The starting design was a 65-residue minibinder that laid two helices against its target, a DUF7674 domain-containing protein from Bacillales.

Target sequence: MDYNNVVQKMLKVIPEVTPLYEKELEWWDEILPHIVFGDVVNPYIIRLLREGNDEQIAKNVFNFLEEMAICSDEKVHEILAVTVLEQLGDDPTILEEARRYMGNETKKISDEVEKGWGR

Starting binder sequence: MTEEEKEFLKRAQKALEEAKSPEVKRMILQIVRMMKEVIESGNENDIEQLVNLLEMLIEIVEEEQ

Predicted structure:
């Protein structure tokens, strides 16, 4: 996994976001991974956690986030920290639910993000 | 989408790519979401304010270089 393939790998692991991703492409001639994760993946994750109906999909999503956390690409780490985990922390209830699914490296980054924002 | 709206999103994504500060990236991401909401609602009253905010963030990004 690296910055150049992270979006394509995400679409294979979380195919449920594909309709949202295709709709998002209507906004952009060329789309950055930060926008894909911020405007496509994050709203899907938040809905998934709020509804609580698809536990296996939530596990698959957070396993993918853990792969982002352990990879060697610092741009991928930036997407996870700045875009994904920052937004999940906006709602304490959502963050609490998300932490039930987080792997160890994702949790470490989430702790750093929350400490940095004084939350 | 109007040409102004397309140009806004294009400039915002370029600034997002060039920004070094996590806080600036977060602000750009928020402004993008706000502009998309304005475009979808058809409420053009806030476009000028969003353009002004983006201009300020672009200046900060340029100072980071």
């Amino acid at each position: 996994m690296d910055y150049n393939n992270v979006v394509q790998k995400m679409l294979k692991v979380i195919p449920e976001v594909t309709p949202l991703y295709e709709k998002e492409l209507e906004w952009w001639d060329e789309i950055l991974p930060h926008i894909v994760f911020g405007d496509v993946v994050n709203p899907y994750i938040i809905r998934l956690l709020r509804e609580g109906n698809d536990e296996q999909i939530a596990k698959n999503v957070f396993n993918f986030l853990e792969e982002m956390a352990i990879c060697s690409d610092e741009k991928v780490h930036e997407i996870l920290a700045v875009t994904v985990l920052e937004q999940l922390g906006d709602d304490p209830t959502i963050l609490e639910e998300a932490r039930r699914y987080m792997g160890n490296e994702t949790k470490k980054i989430s702790d750093e993000v929350e400490k940095g924002w004084g939350r | 989408m109007t040409e102004e709206e397309k140009e806004f999103l294009k400039r915002a994504q370029k600034a997002l790519e060039e920004a070094k500060s996590p806080e600036v990236k977060r602000m750009i991401l928020q402004i993008v979401r706000m502009m998309k909401e304005v475009i979808e609602s058809g409420n053009e009253n806030d476009i000028e304010q969003l353009v002004n905010l983006l201009e300020m963030l672009i200046e900060i990004v340029e100072e980071e270089q």

The binder's first helix set Leu9, Gln13, Leu16 and Glu17 along the target's surface from Trp27 to Ile35. The second helix ran from the target's Val82 and Trp117 back to Trp27, with Lys25, Arg26, Arg33 and Lys36 forming salt bridges to acidic target residues along the way. All structures and effects on binding described here were computed, and none has been tested by experiment.

## Variant 1: Glu17→Tyr

Glu17→Tyr, in the binder's first helix, ranked lower than the starting design. Tyrosine rested against the target's Leu32 just as glutamate had. The aromatic ring found no new partner, and the contacts did not explain the decline.

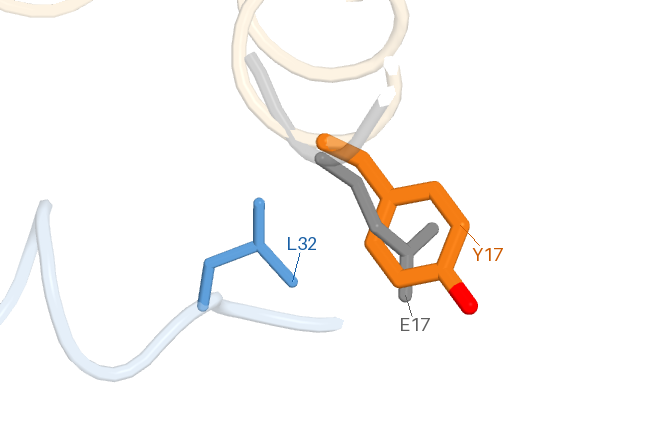
Glu17→Tyr beside the target's Leu32, with the old side chain in gray, the new one in orange and target residues in blue. Throughout, dashed lines are the polar contacts of just the one model drawn; a bond that most other predictions lack is treated as absent in the text.

## Variant 2: Arg33→Gln

With Arg33→Gln in the second helix, the modelled interface improved. Arginine had formed a salt bridge with the target's Asp39 and a hydrogen bond to its Gln87. Glutamine gave these up for a hydrogen bond to Asp39, while the binder's Arg26 gained a salt bridge to the target's Asp90. A shorter, neutral donor may have fitted beside Asp39 more comfortably. This variant became the running best.

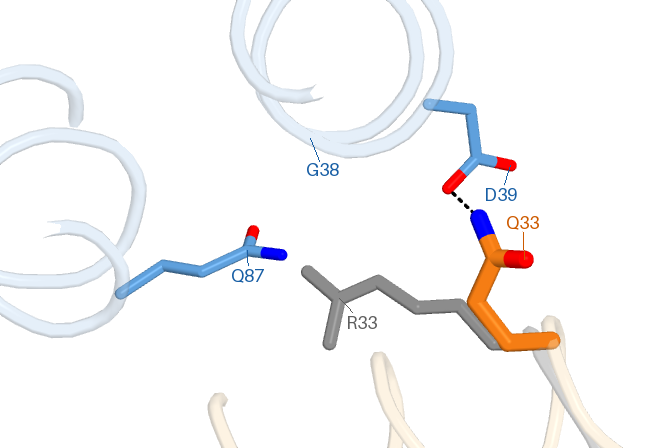
Arg33→Gln with the target's Gly38, Asp39 and Gln87.

## Variant 3: Lys25→Ile

Lys25→Ile came out far behind the running best in the prediction. In the second helix, lysine had lain along the target's Glu78 and Val82, pairing its charged tip with Glu78. Isoleucine still touched both but could not form the salt bridge, which suggested that nonpolar contact alone was insufficient here.

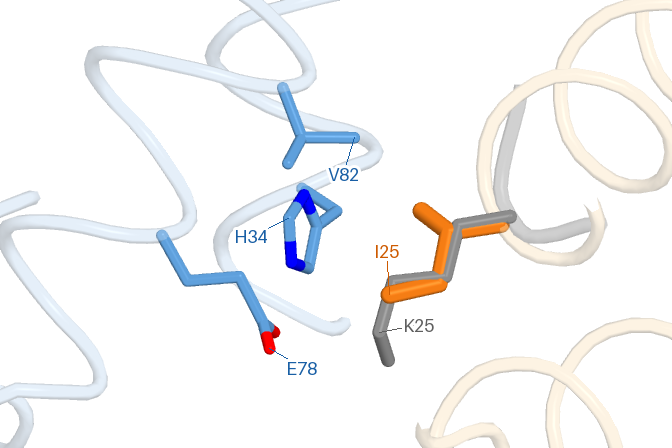
Lys25→Ile with the target's His34, Glu78 and Val82.

## Variant 4: Glu17→Ala

The modelled interface deteriorated with Glu17→Ala. Alanine was too short to do more than graze the target's Leu32. That loss may have contributed, but tyrosine had kept the contact and also ranked lower, so glutamate's charge or flexibility perhaps mattered too.

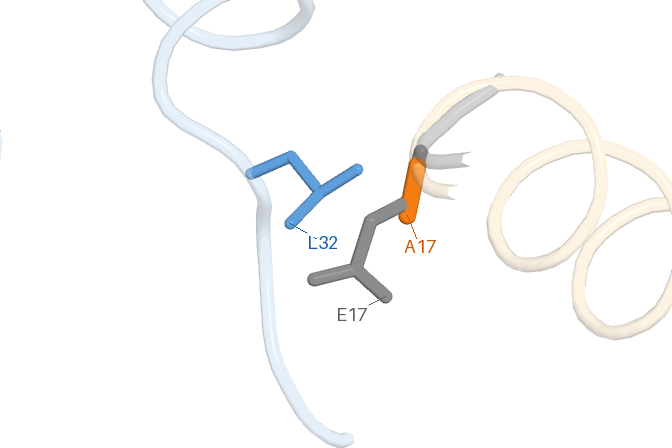
Glu17→Ala beside the target's Leu32.

## Variant 5: Gln13→Leu

Gln13→Leu ranked far lower than the running best. From the first helix, glutamine had nestled among the target's Trp28, Ile31 and Leu32 and hydrogen-bonded to the backbone of Glu30 and Leu32. Leucine touched Trp28, Leu32 and Ile35 but had no polar group to offer that backbone. Other contacts shifted, and the binder's Lys36 lost its salt bridge to the target's Asp39. The glutamine amide probably held the helix in register with this target loop.

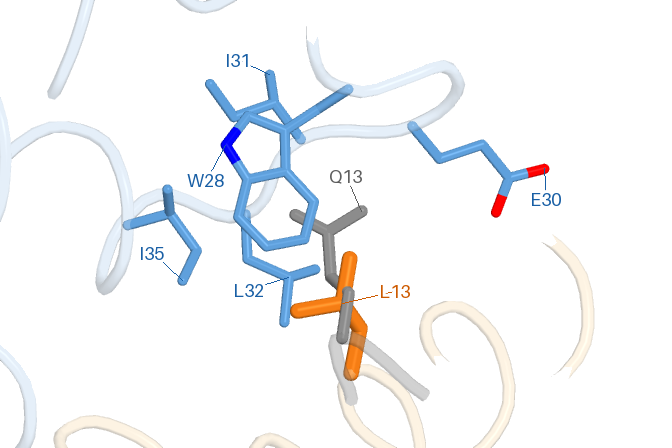
Gln13→Leu with the target's Trp28, Glu30, Ile31, Leu32 and Ile35.

## Variant 6: Leu16→Asn

Leu16→Asn caused a large deterioration in the modelled interface. Leucine, in the first helix, had fitted against the target's Leu32, His34 and Ile35, whereas the smaller, polar asparagine only brushed His34. The binder's Leu29 and Gln33 also lost their target contacts. New polar links from its Glu17 to the target's Tyr3 and Lys75 apparently could not make up for the loosened packing.

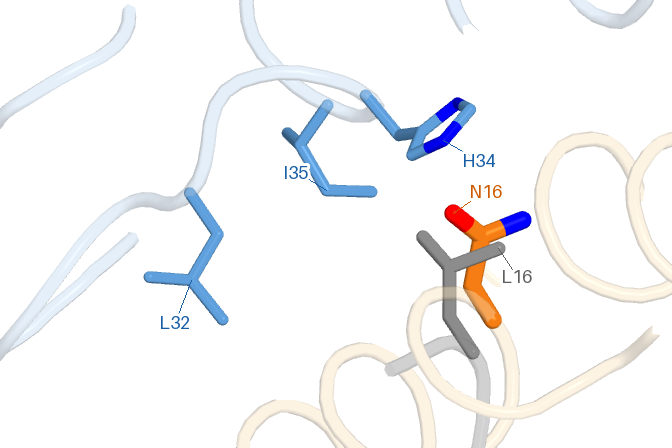
Leu16→Asn with the target's Leu32, His34 and Ile35.

## Variant 7: Ile39→Phe

The prediction put Ile39→Phe far behind the running best. Both side chains, late in the second helix, met the target's Trp27. Farther away, the binder's Gln13 traded the target's Ile31 for Ile35, and its Leu16 slipped off Ile35. The larger ring may have nudged the binder out of position, although the local contact gave no clear explanation.

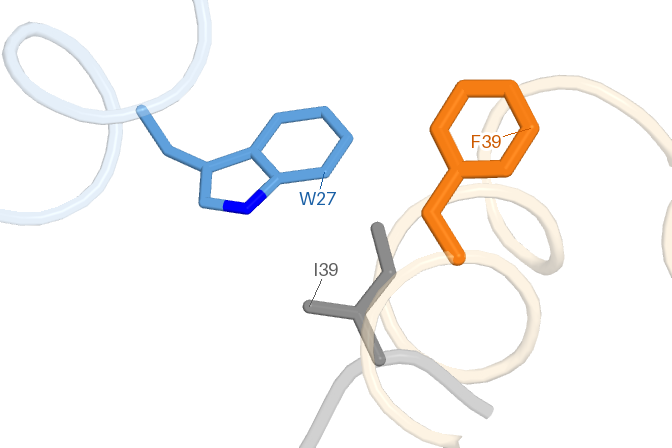
Ile39→Phe beside the target's Trp27.

## Variant 8: Arg26→Pro

Arg26→Pro ranked about level with the running best, which was retained. Arginine had leaned on the target's Glu86 and Trp117, with salt bridges to Glu86 and Asp90. Proline lost the bridges but kept both packing partners and added Val82. Those charge pairs therefore seemed dispensable. Proline often disrupts helices, but its place near the start of the second helix may have made it tolerable.

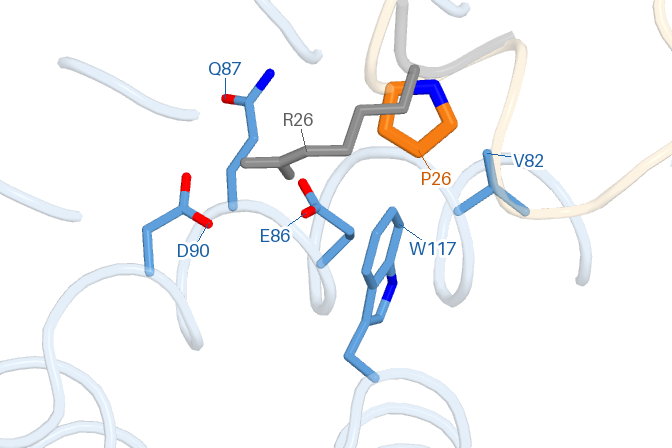
Arg26→Pro with the target's Val82, Glu86, Gln87, Asp90 and Trp117.

## Variant 9: Leu9→Lys

With Leu9→Lys, the design ranked far lower. Leucine, in the first helix, had sat against the target's Trp27 and Trp28. Lysine still reached both and added a hydrogen bond to the Trp27 backbone, but the binder's Gln33 lost its bond to the target's Asp39, and its Glu40 left Trp27. Placing a charge against these aromatic rings probably cost more in lost hydration than the new bond returned.

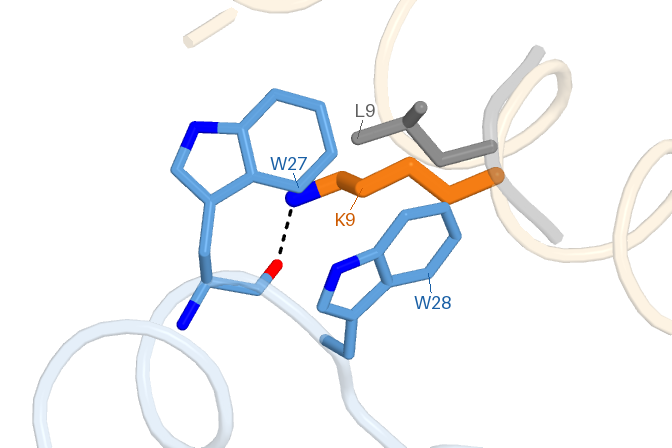
Leu9→Lys with the target's Trp27 and Trp28.

## Variant 10: Gln33→Glu

The modelled interface deteriorated sharply with Gln33→Glu. The two side chains were nearly the same shape, but an amide that donated a hydrogen bond to the target's Asp39 became a carboxylate close to that same negative residue. Repulsion was the likely cause, consistent with both arginine and glutamine having fared better here.

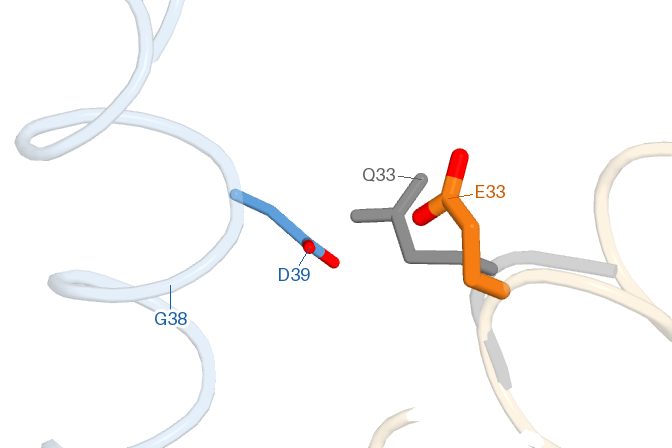
Gln33→Glu with the target's Gly38 and Asp39.

## Variant 11: Leu16→Ala

Leu16→Ala fell far behind the running best in the prediction. Of leucine's target partners, Leu32, His34 and Ile35, alanine kept only a faint touch on Leu32. The binder's Leu29 also lost the target's Thr83. Since a small nonpolar residue suffered as the polar asparagine had, this position appeared to need enough hydrophobic bulk to fill the space.

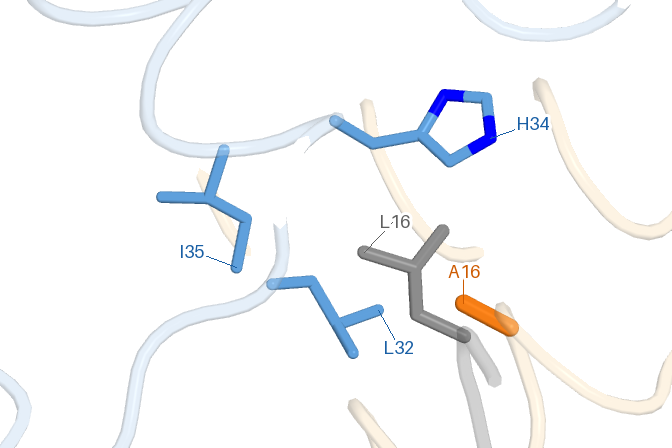
Leu16→Ala with the target's Leu32, His34 and Ile35.

## Variant 12: Glu40→Asp

Glu40→Asp left the ranking essentially unchanged, and the running best stood. Near the end of the second helix, aspartate touched the target's Trp27 as glutamate had. The contact apparently did not depend on the longer side chain.

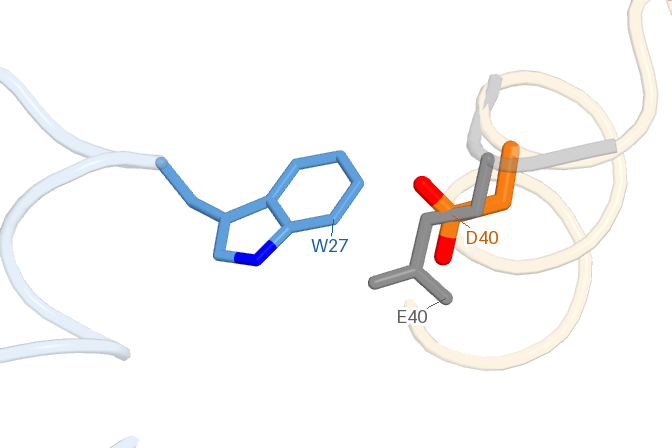
Glu40→Asp beside the target's Trp27.

## Variant 13: Lys25→Asn

Lys25→Asn ranked far below the running best. Asparagine stayed against the target's Val82 and hydrogen-bonded to Thr83, but lost Glu78 altogether. The binder's Leu16 also let go of the target's Leu32, and its Leu29 of His34 and Thr83. A short polar side chain seemed no better a substitute for lysine's reach and charge than isoleucine had been.

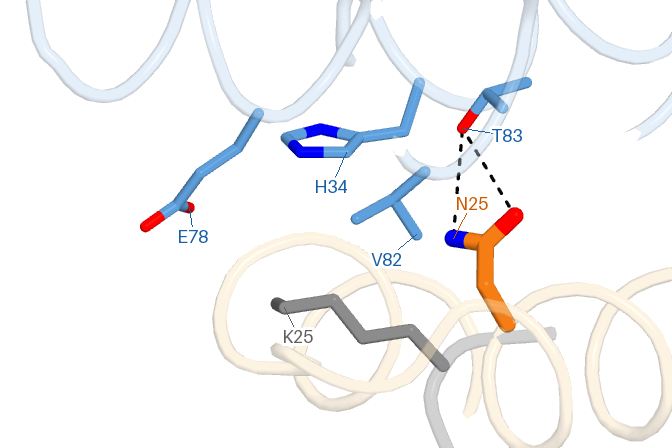
Lys25→Asn with the target's His34, Glu78, Val82 and Thr83.

## Variant 14: Arg26→Val

Arg26→Val came out ahead in the prediction. Valine kept arginine's contacts with the target's Glu86 and Trp117 while giving up the salt bridges to Glu86 and Asp90. A compact nonpolar group may have suited the tryptophan better than a long, flexible, charged one. Proline had only drawn level, perhaps because it constrained the backbone, though the contacts did not settle the difference. Valine was carried forward with Gln33 as the new running best.

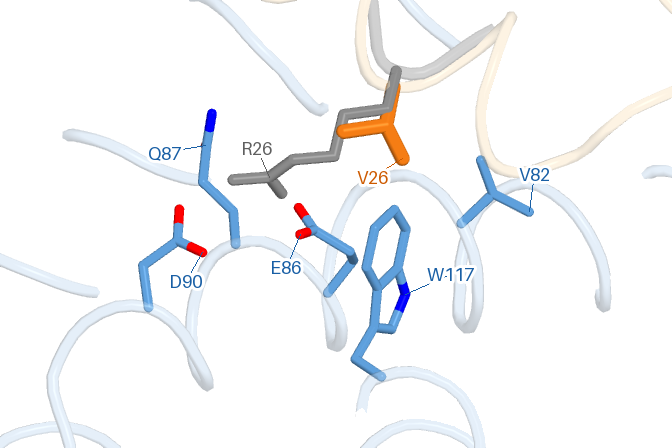
Arg26→Val with the target's Val82, Glu86, Gln87, Asp90 and Trp117.

## Variant 15: Lys25→Tyr

Under Lys25→Tyr, the modelled interface deteriorated greatly. Tyrosine spread over the target's His34, Val82 and Thr83 and hydrogen-bonded to Thr83, but abandoned Glu78. The binder's Leu16 lost the target's Leu32 and His34, possibly crowded out by the ring. As with isoleucine and asparagine, the missing salt bridge to Glu78 was the likeliest explanation.

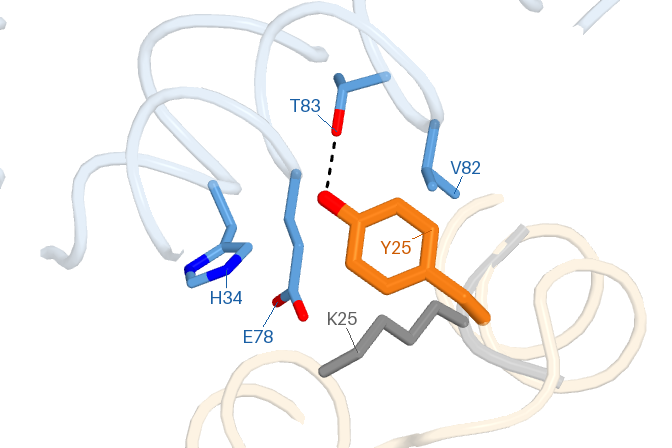
Lys25→Tyr with the target's His34, Glu78, Val82 and Thr83.

## Variant 16: Glu40→Gln

Glu40→Gln made no appreciable difference to the ranking and was not kept. Glutamine preserved the contact with the target's Trp27 without the negative charge. Together with the aspartate variant, this suggested that neither charge nor exact length mattered much here.

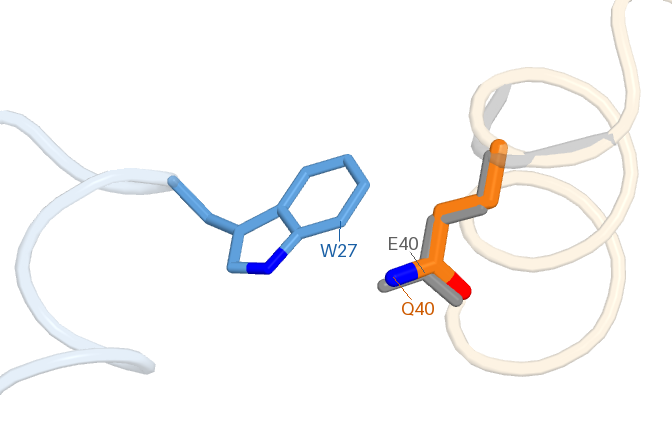
Glu40→Gln beside the target's Trp27.

## The final design and the target's preferences

The overall best was variant 14, carrying Arg26→Val + Arg33→Gln. It ranked far higher than the starting design, and its interface was predicted with confidence. In this model, the binder's Gln33 hydrogen-bonded to the target's Gly38 backbone as well as to Asp39.

Final binder sequence: MTEEEKEFLKRAQKALEEAKSPEVKVMILQIVQMMKEVIESGNENDIEQLVNLLEMLIEIVEEEQ

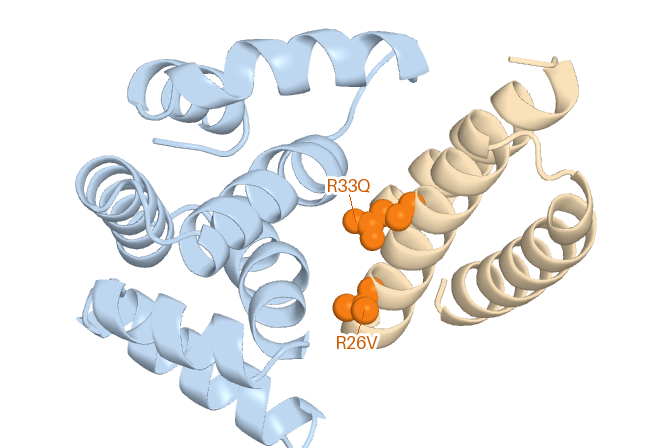
The final complex, with the target in pale blue, the binder in pale orange and the side chains that differ from the start as orange spheres.

The predictions favored a binder with well-fitted aliphatic side chains on the target's hydrophobic surface: Leu9 against Trp27 and Trp28, Leu16 against Leu32, His34 and Ile35, and Ile39 against Trp27. Compact valine was preferred at binder position 26, beside the target's Trp117, while position 40 accepted each of the similar polar residues tried.

They also favored precisely placed polar groups: the binder's Gln13 for the backbone of the target's loop, Lys25 for the target's Glu78, and a neutral donor, Gln33, for the target's Asp39. Glutamate remained the preferred residue at binder position 17, for less clear reasons.

In the models, the changes to avoid in the binder were a charge at position 9, loss of the amide at 13, a smaller side chain at 16, loss of the positive charge at 25, an acid at 33 and an aromatic ring at 39.